Tuning an antibody Fv against a YlxP-like protein

The target is a YlxP-like protein from Lentisphaerota, or possibly one domain of it. Its binding site spans several strands and a neighbouring helix, mixing hydrophobic side chains with acidic ones.

Target sequence: MIVGILTLELDIPQAYSLKDKRMVLNRVRDRLRQKFNVAVAEVGENDVWNAATVGVVTVSNEQRHANRMLSTVVAYVETLRDCTVADVAMEFL

Starting Fv, heavy-chain and light-chain variable domains: VH: QVQLQESGPGLVKPSETLSVTCTVSGGGELDPFTNWGWIRQPPGKGLEWIGSIYYRGKTNYNPSLKSRVTISVDTSKNQFSLKLSSVTAADTAVYYCARLKRVGVSPRTGKFSRILEHWGQGTLVTVSS VL: DIQMTQSPSTLSASVGDSVTITCRASQSISSALAWYQQKPGKAPKLLIYKASTLQSGVPSRFSGSGSGTEFTLTISSLQPDDFATYYCQQYSSTPWTFGQGTKLEIK

Co-folded model of the target and the binder:
């Protein structure tokens, strides 16, 4: 069993409050859950309105399959207009 | 299980370009989401961070070397490379490649924090006439 | 640039001793500090990150503490394998910088 862990650093340039940030993150989370078989949550703590860290987790029987799935998640998030993918980290357990 | 192995020229003449290649094996596939760095150590001296390569090929170089340094990735060969131009005797060092690991998020900036988790064995490059 | 200063430069000790190495940053790095062990002819090995978190596989006789500008590495009950050079490194801001090293020698 392989656990794939994707961590996304998102910039949210049009957020002017923590409420704006949460609205964007809720949309991202909901769209990811809808389109992919993944668990999604904001991770880490910071007080900035225009940045967030999002965790995405999946399970697979092969690392290559988990990698392709999570790479597709990154590509999908890059199509979203209300945030920008500033950085990515991927690991497998 | 990730293995990093440096390959370099051994000897480089002054004013030429030093080139070192790191080959990755053991399940550490080169992809746009894995991050890599270069560090050097002159014989008998301390460690100096040269630079790192990140998502989408974004690089960050030590300002002391920035005008002379290029880091690049060749995913088809599972390799990443360091080029250092216009070398002098001061560039004689053991050159290490390393894999970066994300270890957190800065509470001040919201940006990833990374460390040099796994190092290659190093390769000595001597700059001499 | 953030300068990292280690003390002492050289430390002599016997097997079974406990030793402490100090690392000082020229400005606050919060807890963004790593410790490395390097033996002659070998690459550095990560021991500790985030000032006090042990890397997987590192013996519990190694410990780290500190935040801000002052940090310590403590090695309790020294073993023969622990005689090496130790470096601290800040990763709070680029350029990442290392201390000059502390050589731990057998008495």
């Amino acid at each position: 069993m392989i656990v794939g862990i994707l961590t996304l650093e998102l910039d949210i340039p049009q957020a002017y409050s923590l409420k704006d940030k949460r609205m964007v993150l809720n949309r991202v989370r909901d769209r990811l859950r809808q389109k992919f078989n993944v668990a999604v949550a904001e991770v880490g703590e910071n007080d900035v309105w225009n940045a967030a860290t999002v965790g995405v987790v999946t399970v697979s029987n092969e690392q290559r399959h988990a990698n392709r799935m999570l790479s597709t998640v990154v590509a999908y998030v890059e199509t979203l207009r209300d945030c920008t993918v500033a950085d990515v980290a991927m690991e497998f357990l | 299980q990730v293995q990093l192995q440096e390959s370099g020229p051994g000897l480089v003449k002054p004013s030429e370009t030093l080139s070192v290649t790191c080959t990755v094996s053991g399940g550490g596939e080169l992809d746009p989401f894995t991050n890599w760095g270069w560090i050097r150590q002159p014989p008998g001296k301390g460690l100096e961070w040269i630079g790192s390569i990140y998502y989408r090929g974004k690089t960050n170089y030590n300002p002391s070397l920035k005008s002379r340094v290029t880091i690049s990735v060749d995913t088809s060969k599972n390799q990443f490379s360091l080029k250092l131009s216009s070398v002098t005797a001061a560039d004689t060092a053991v050159y290490y490649c390393a894999r970066l690991k994300r270890v957190g998020v800065s509470p001040r900036t919201g940006k990833f924090s990374r460390i040099l988790e796994h190092w290659g064995q190093g390769t000595l490059v001597t700059v001499s006439s | 640039d953030i300068q990292m200063t280690q003390s002492p430069s050289t430390l002599s000790a016997s097997v079974g001793d406990s030793v402490t190495i100090t690392c000082r940053a020229s400005q606050s790095i919060s807890s963004a500090l790593a410790w490395y062990q390097q033996k002659p002819g070998k690459a550095p090995k990560l021991l500790i990150y985030k000032a006090s978190t042990l890397q997987s596989g590192v013996p519990s006789r190694f410990s780290g503490s500190g935040s801000g500008t002052e940090f310590t590495l403590t090695i309790s009950s020294l073993q023969p394998d622990d005689f090496a050079t130790y470096y601290c490194q800040q990763y709070s801001s680029t350029p990442w910088t290392f201390g000059q090293g502390t050589k731990l020698e057998i008495k």

Numbering is sequential along each chain. Each step mutates the baseline, the best design so far. All structures and changes in binding are computed predictions, unconfirmed by measurement.

Is heavy-chain R102E, in CDR-H3, predicted to be enhancing, neutral or detrimental for affinity? Neutral, so the baseline stands. Arginine rests against target T7 and A89, while glutamate touches only A89. Neither the positive charge nor the T7 contact seems essential here.

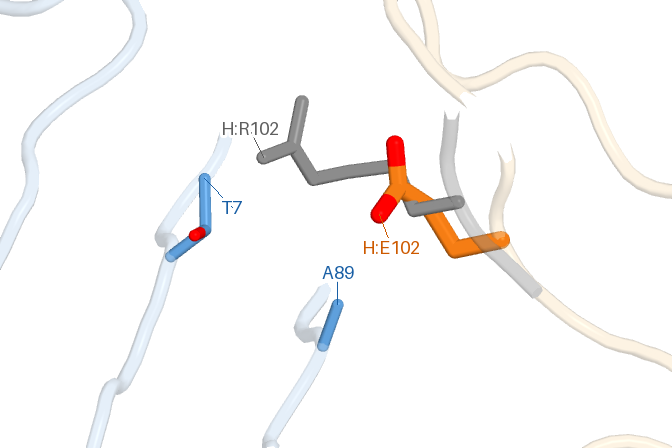
Heavy-chain R102E beside target T7 and A89, with the old side chain gray, the new one orange and target residues blue. Each close-up shows one of several predicted models, with close polar atoms joined by dashes; the text counts only contacts that most of the models share.

Would heavy-chain Y55D, in CDR-H2, lose grip on the target? Yes, its predicted grip loosens. Tyrosine hydrogen-bonds to target E78 and lies against V85, D87 and V88. The variant cannot be placed reliably, but a short, negative aspartate probably gives up that packing and repels the nearby acids.

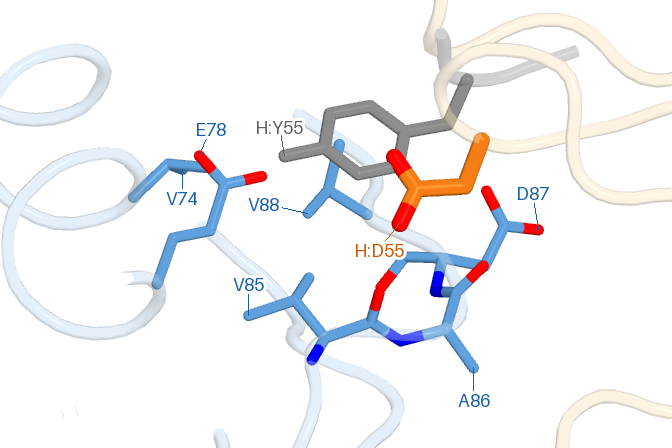
Heavy-chain Y55D with target E78, V85, D87 and V88.

Can heavy-chain R114D, in CDR-H3, out-bind the baseline? No, it is predicted to fall short. Arginine forms a salt bridge with target D87 and a hydrogen bond to the V88 backbone. The variant's pose is uncertain, though reversing the charge would be expected to turn attraction to D87 into repulsion.

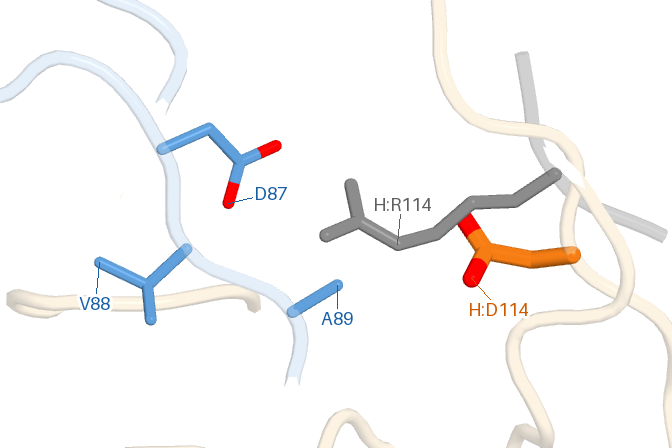
Heavy-chain R114D with target D87, V88 and A89.

Would heavy-chain N35Y, in CDR-H1, be preferred over the baseline? Yes, it is predicted to bind better and is carried forward. Asparagine only grazes target V88, whereas tyrosine packs against it and hydrogen-bonds to its backbone. The longer side chain apparently spans a gap to the strand. Heavy-chain Y54 also gains contact with target D87.

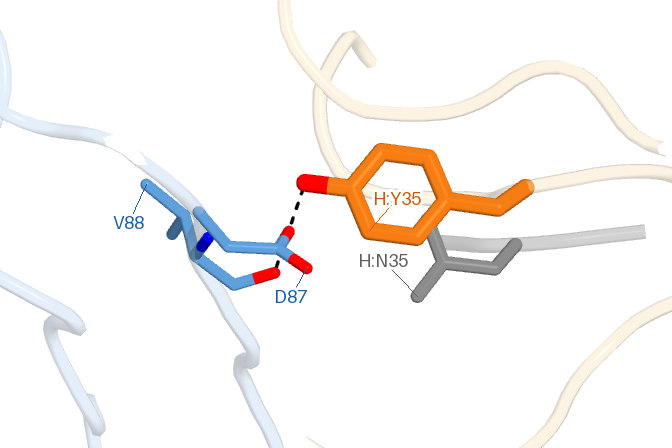
Heavy-chain N35Y with target D87 and V88.

How should heavy-chain R56S, in CDR-H2, be classed: enhancing, neutral or detrimental? Strongly detrimental to predicted affinity. Arginine makes a salt bridge with E78 on the target helix. No dependable pose emerges with serine, which is probably too short to reach that partner.

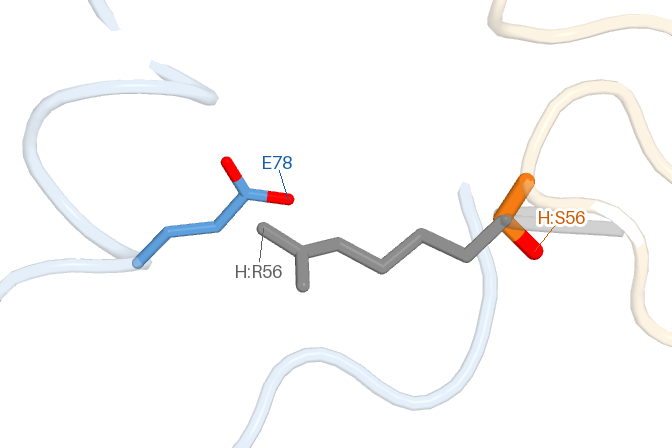
Heavy-chain R56S, laid onto the baseline pose, with target E78.

If heavy-chain R114Y were made, would the Fv lose grip? Yes, its modelled grip weakens. Tyrosine hydrogen-bonds to target D87, but the salt bridge and the bond to the V88 backbone disappear, as does the contact between heavy-chain Y54 and target D87. A neutral hydroxyl seems an incomplete substitute for arginine's charged group.

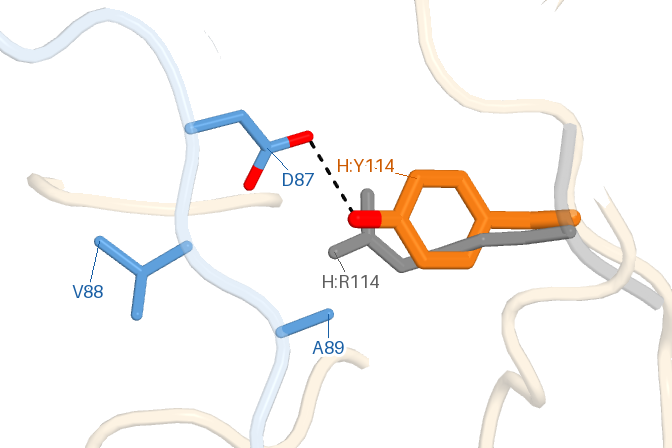
Heavy-chain R114Y with target D87, V88 and A89.

Can heavy-chain P107I and R114N together, both in CDR-H3, beat the baseline? No, predicted binding falls far short. Proline only brushes target N46, while arginine holds D87 and V88, and the variant has no clear placement. Losing arginine is a plausible cause, given the earlier replacements, but this step cannot separate the mutations.

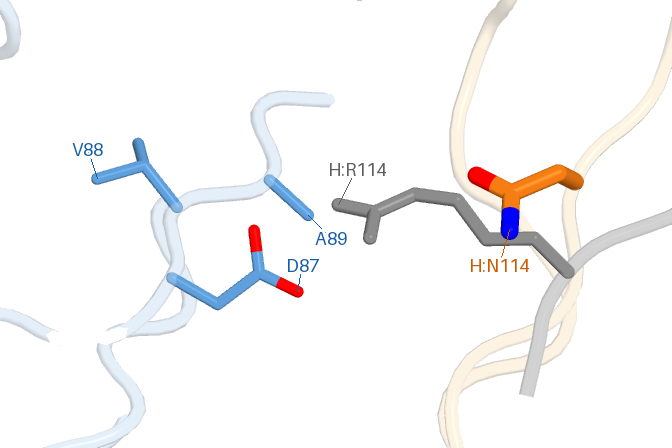
Heavy-chain R114N with target D87, V88 and A89.

Would heavy-chain K111I, in CDR-H3, be the better choice for engaging the target? No, the baseline is predicted to bind far better. Lysine scarcely meets target E9 in this baseline, and the variant's pose is unresolved, so the contacts do not explain so large a loss. Longer-range attraction to the acidic surface may contribute.

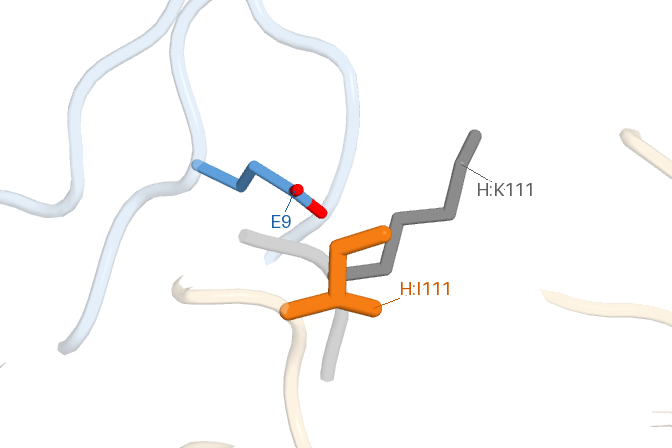
Heavy-chain K111I with target E9.

Does heavy-chain Y55R enhance affinity, leave it alone or harm it? It is predicted to harm it greatly. Tyrosine bonds to target E78 and covers the strand from V85 to V88, while the arginine variant finds no trustworthy pose. With both charges faring poorly, this position appears to need the flat aromatic ring.

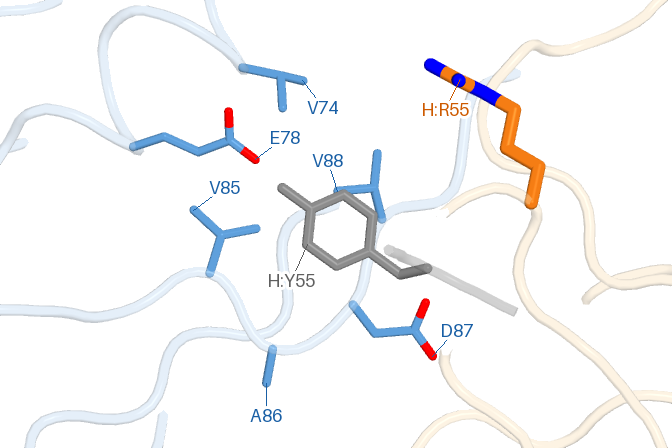
Heavy-chain Y55R, laid onto the baseline pose, with target E78 and V85 through V88.

Would heavy-chain Y54N, in CDR-H2, loosen the Fv's hold? Yes, the computed hold is weaker. Tyrosine leans on target D87, and where asparagine would sit is uncertain. The ring may supply useful packing or support the loop's shape.

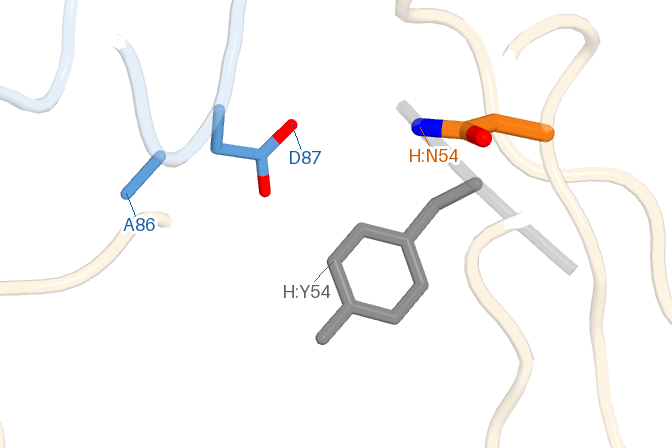
Heavy-chain Y54N, laid onto the baseline pose, with target A86 and D87.

Can heavy-chain D31L, in CDR-H1, bind more tightly than the baseline? No, it is predicted to bind much more weakly. Aspartate makes only glancing contact with target N67, and the variant cannot be positioned with confidence. The contacts leave this result unexplained.

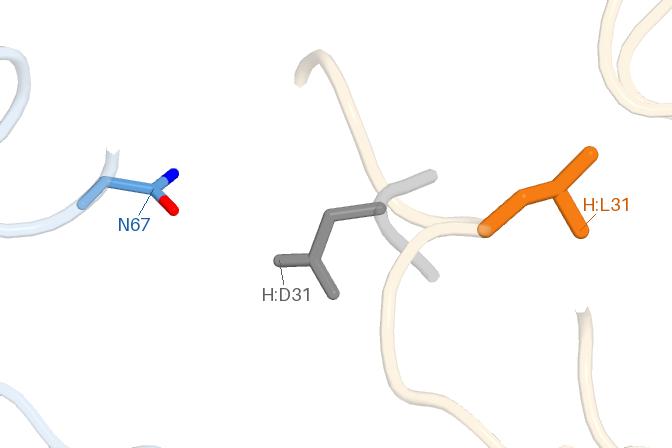
Heavy-chain D31L with target N67.

Would heavy-chain R102E be preferred when made on the baseline carrying N35Y? Yes, it is predicted to bind better and joins the baseline. As before, glutamate keeps the contact with target A89 and loses T7, which does not account for the gain. A mutation that is neutral in one background can help in another.

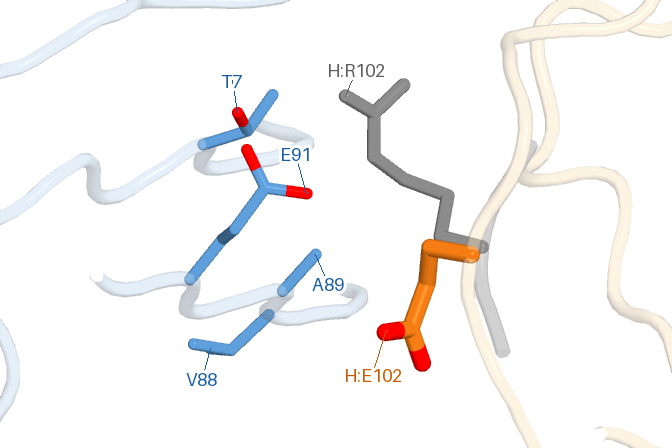
Heavy-chain R102E with target T7, V88, A89 and E91.

Is heavy-chain K111Y enhancing, neutral or detrimental? Severely detrimental, by prediction. Lysine lies at the fringe of target E9 and D11, and the tyrosine variant has no settled pose. Both uncharged replacements fare badly, suggesting that positive charge matters here even with little direct contact.

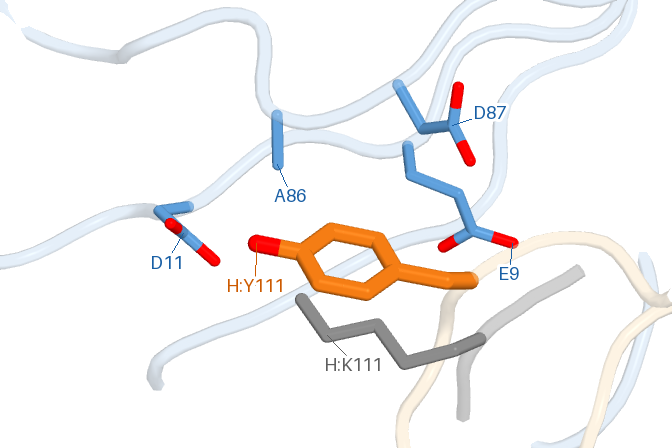
Heavy-chain K111Y with target E9, D11, A86 and D87.

Would heavy-chain F112L, in CDR-H3, cost the Fv some grip? No, its predicted grip tightens, and the mutation is kept. Like phenylalanine, leucine sits against target T7, E9, D87, V88 and A89, with its backbone hydrogen-bonded to E9. Heavy-chain V105 newly meets target T53, so the smaller side chain may let the loop settle closer.

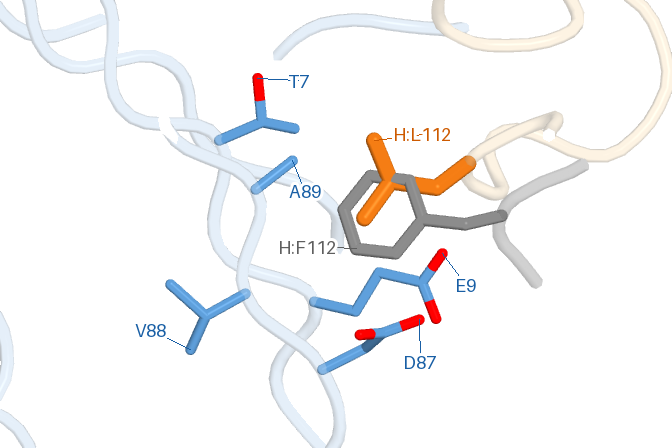
Heavy-chain F112L with target T7, E9 and D87 through A89.

Can heavy-chain R56Q out-bind this baseline? No, the prediction is roughly a tie, and arginine stays. Glutamine replaces the salt bridge to target E78 with a hydrogen bond. Set beside serine, this suggests that reaching E78 with a donor matters more than carrying a charge.

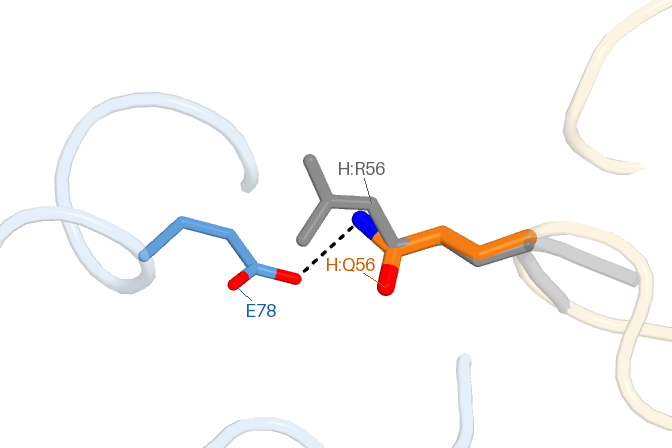
Heavy-chain R56Q with target E78.

Would heavy-chain G110S, in CDR-H3, be favored over the baseline? No, predicted binding is about equal, so glycine remains. Serine keeps the backbone hydrogen bond to target T53, touches G44 and bonds to the E45 backbone. Those additions may be offset by the cost of stripping water from polar groups.

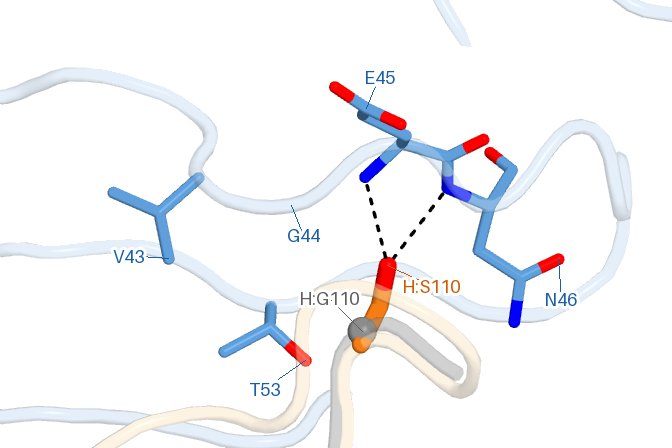
Heavy-chain G110S with target G44, E45 and T53.

Taken together, are heavy-chain Y54F and L112N enhancing, neutral or detrimental? Enhancing for predicted affinity, and both are carried forward. Neither ring at heavy-chain position 54 holds a steady target contact now. Asparagine at 112 retains the packing against target T7, E9 and A89 and the backbone bond to E9, while trading packing on D87 and V88 for hydrogen bonds to E9 and D87. Heavy-chain E102 also gains contact with target E91. An amide plausibly suits this acidic spot, but neither mutation can be credited alone.

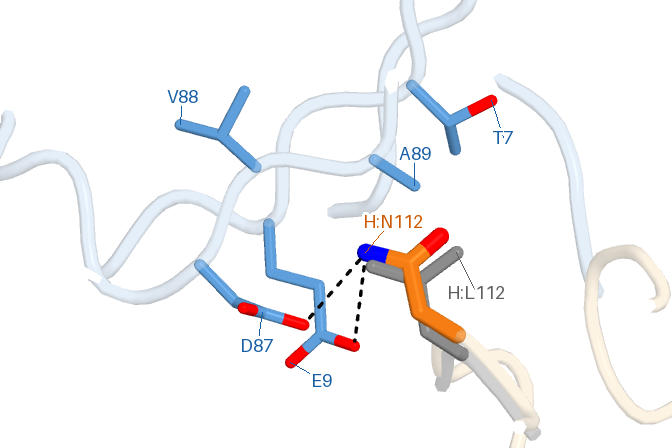
Heavy-chain L112N with target T7, E9 and D87 through A89.

If heavy-chain F33T, in CDR-H1, were combined with R56N, would the grip loosen? Yes, it is predicted to loosen sharply. Phenylalanine covers target S71, V74, V88 and M90, while arginine pairs with E78 and bonds to the V85 backbone. The variant yields no reliable pose. Shorter side chains could forfeit both hydrophobic burial and polar reach, though each mutation's share is unknown.

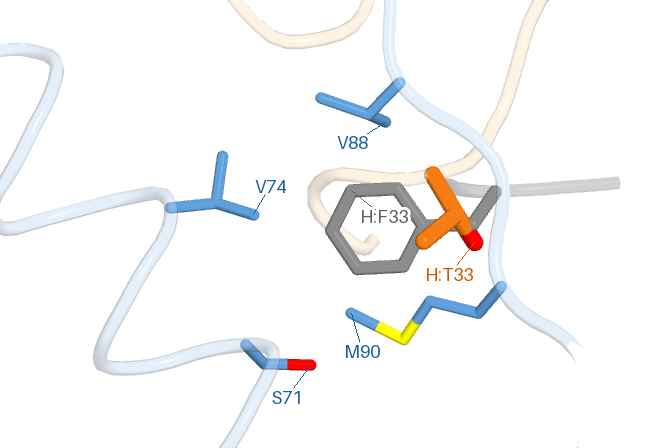
Heavy-chain F33T with target S71, V74, V88 and M90.

The best design overall carries heavy-chain N35Y, Y54F, R102E and F112N, the last reached by way of leucine, with the light-chain sequence unchanged. It is predicted to bind far better than the starting Fv, and its interface is modelled with confidence.

Final Fv: VH: QVQLQESGPGLVKPSETLSVTCTVSGGGELDPFTYWGWIRQPPGKGLEWIGSIFYRGKTNYNPSLKSRVTISVDTSKNQFSLKLSSVTAADTAVYYCARLKEVGVSPRTGKNSRILEHWGQGTLVTVSS VL: DIQMTQSPSTLSASVGDSVTITCRASQSISSALAWYQQKPGKAPKLLIYKASTLQSGVPSRFSGSGSGTEFTLTISSLQPDDFATYYCQQYSSTPWTFGQGTKLEIK

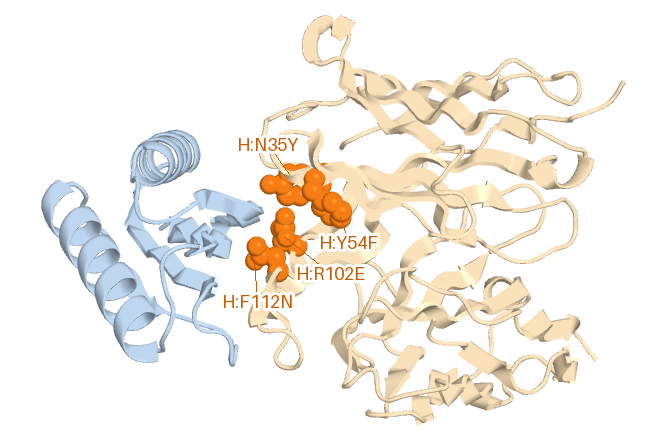
The final complex, with the target pale blue, the Fv pale orange and side chains that differ from the start as orange spheres.

The predictions favor a binder that lines the target strand from V85 to M90 with packing and backbone hydrogen bonds. Heavy-chain F33 covers the hydrophobic patch between strand and helix, Y35 reaches the backbone of target V88, and heavy-chain Y55 lies along the strand while bonding to target E78. Heavy-chain K58 adds a bond to the backbone of target A86.

Around that core, the predictions favor donors and positive charges facing the target's acids: arginine at heavy-chain 114 for D87, a long donor such as arginine or glutamine at 56 for E78, and lysine at 111 near E9. Heavy-chain 112 does better with leucine than phenylalanine, and better again with asparagine when paired with F54. Glutamate is preferred at heavy-chain 102 once Y35 is present.

The heavy-chain changes to avoid, by these predictions, are swapping Y55 for a charged residue, shortening R56 to serine, replacing the ring at 54 with asparagine, and removing the positive charge at 111 or 114. Heavy-chain D31 is also best retained, however slight its contact looks.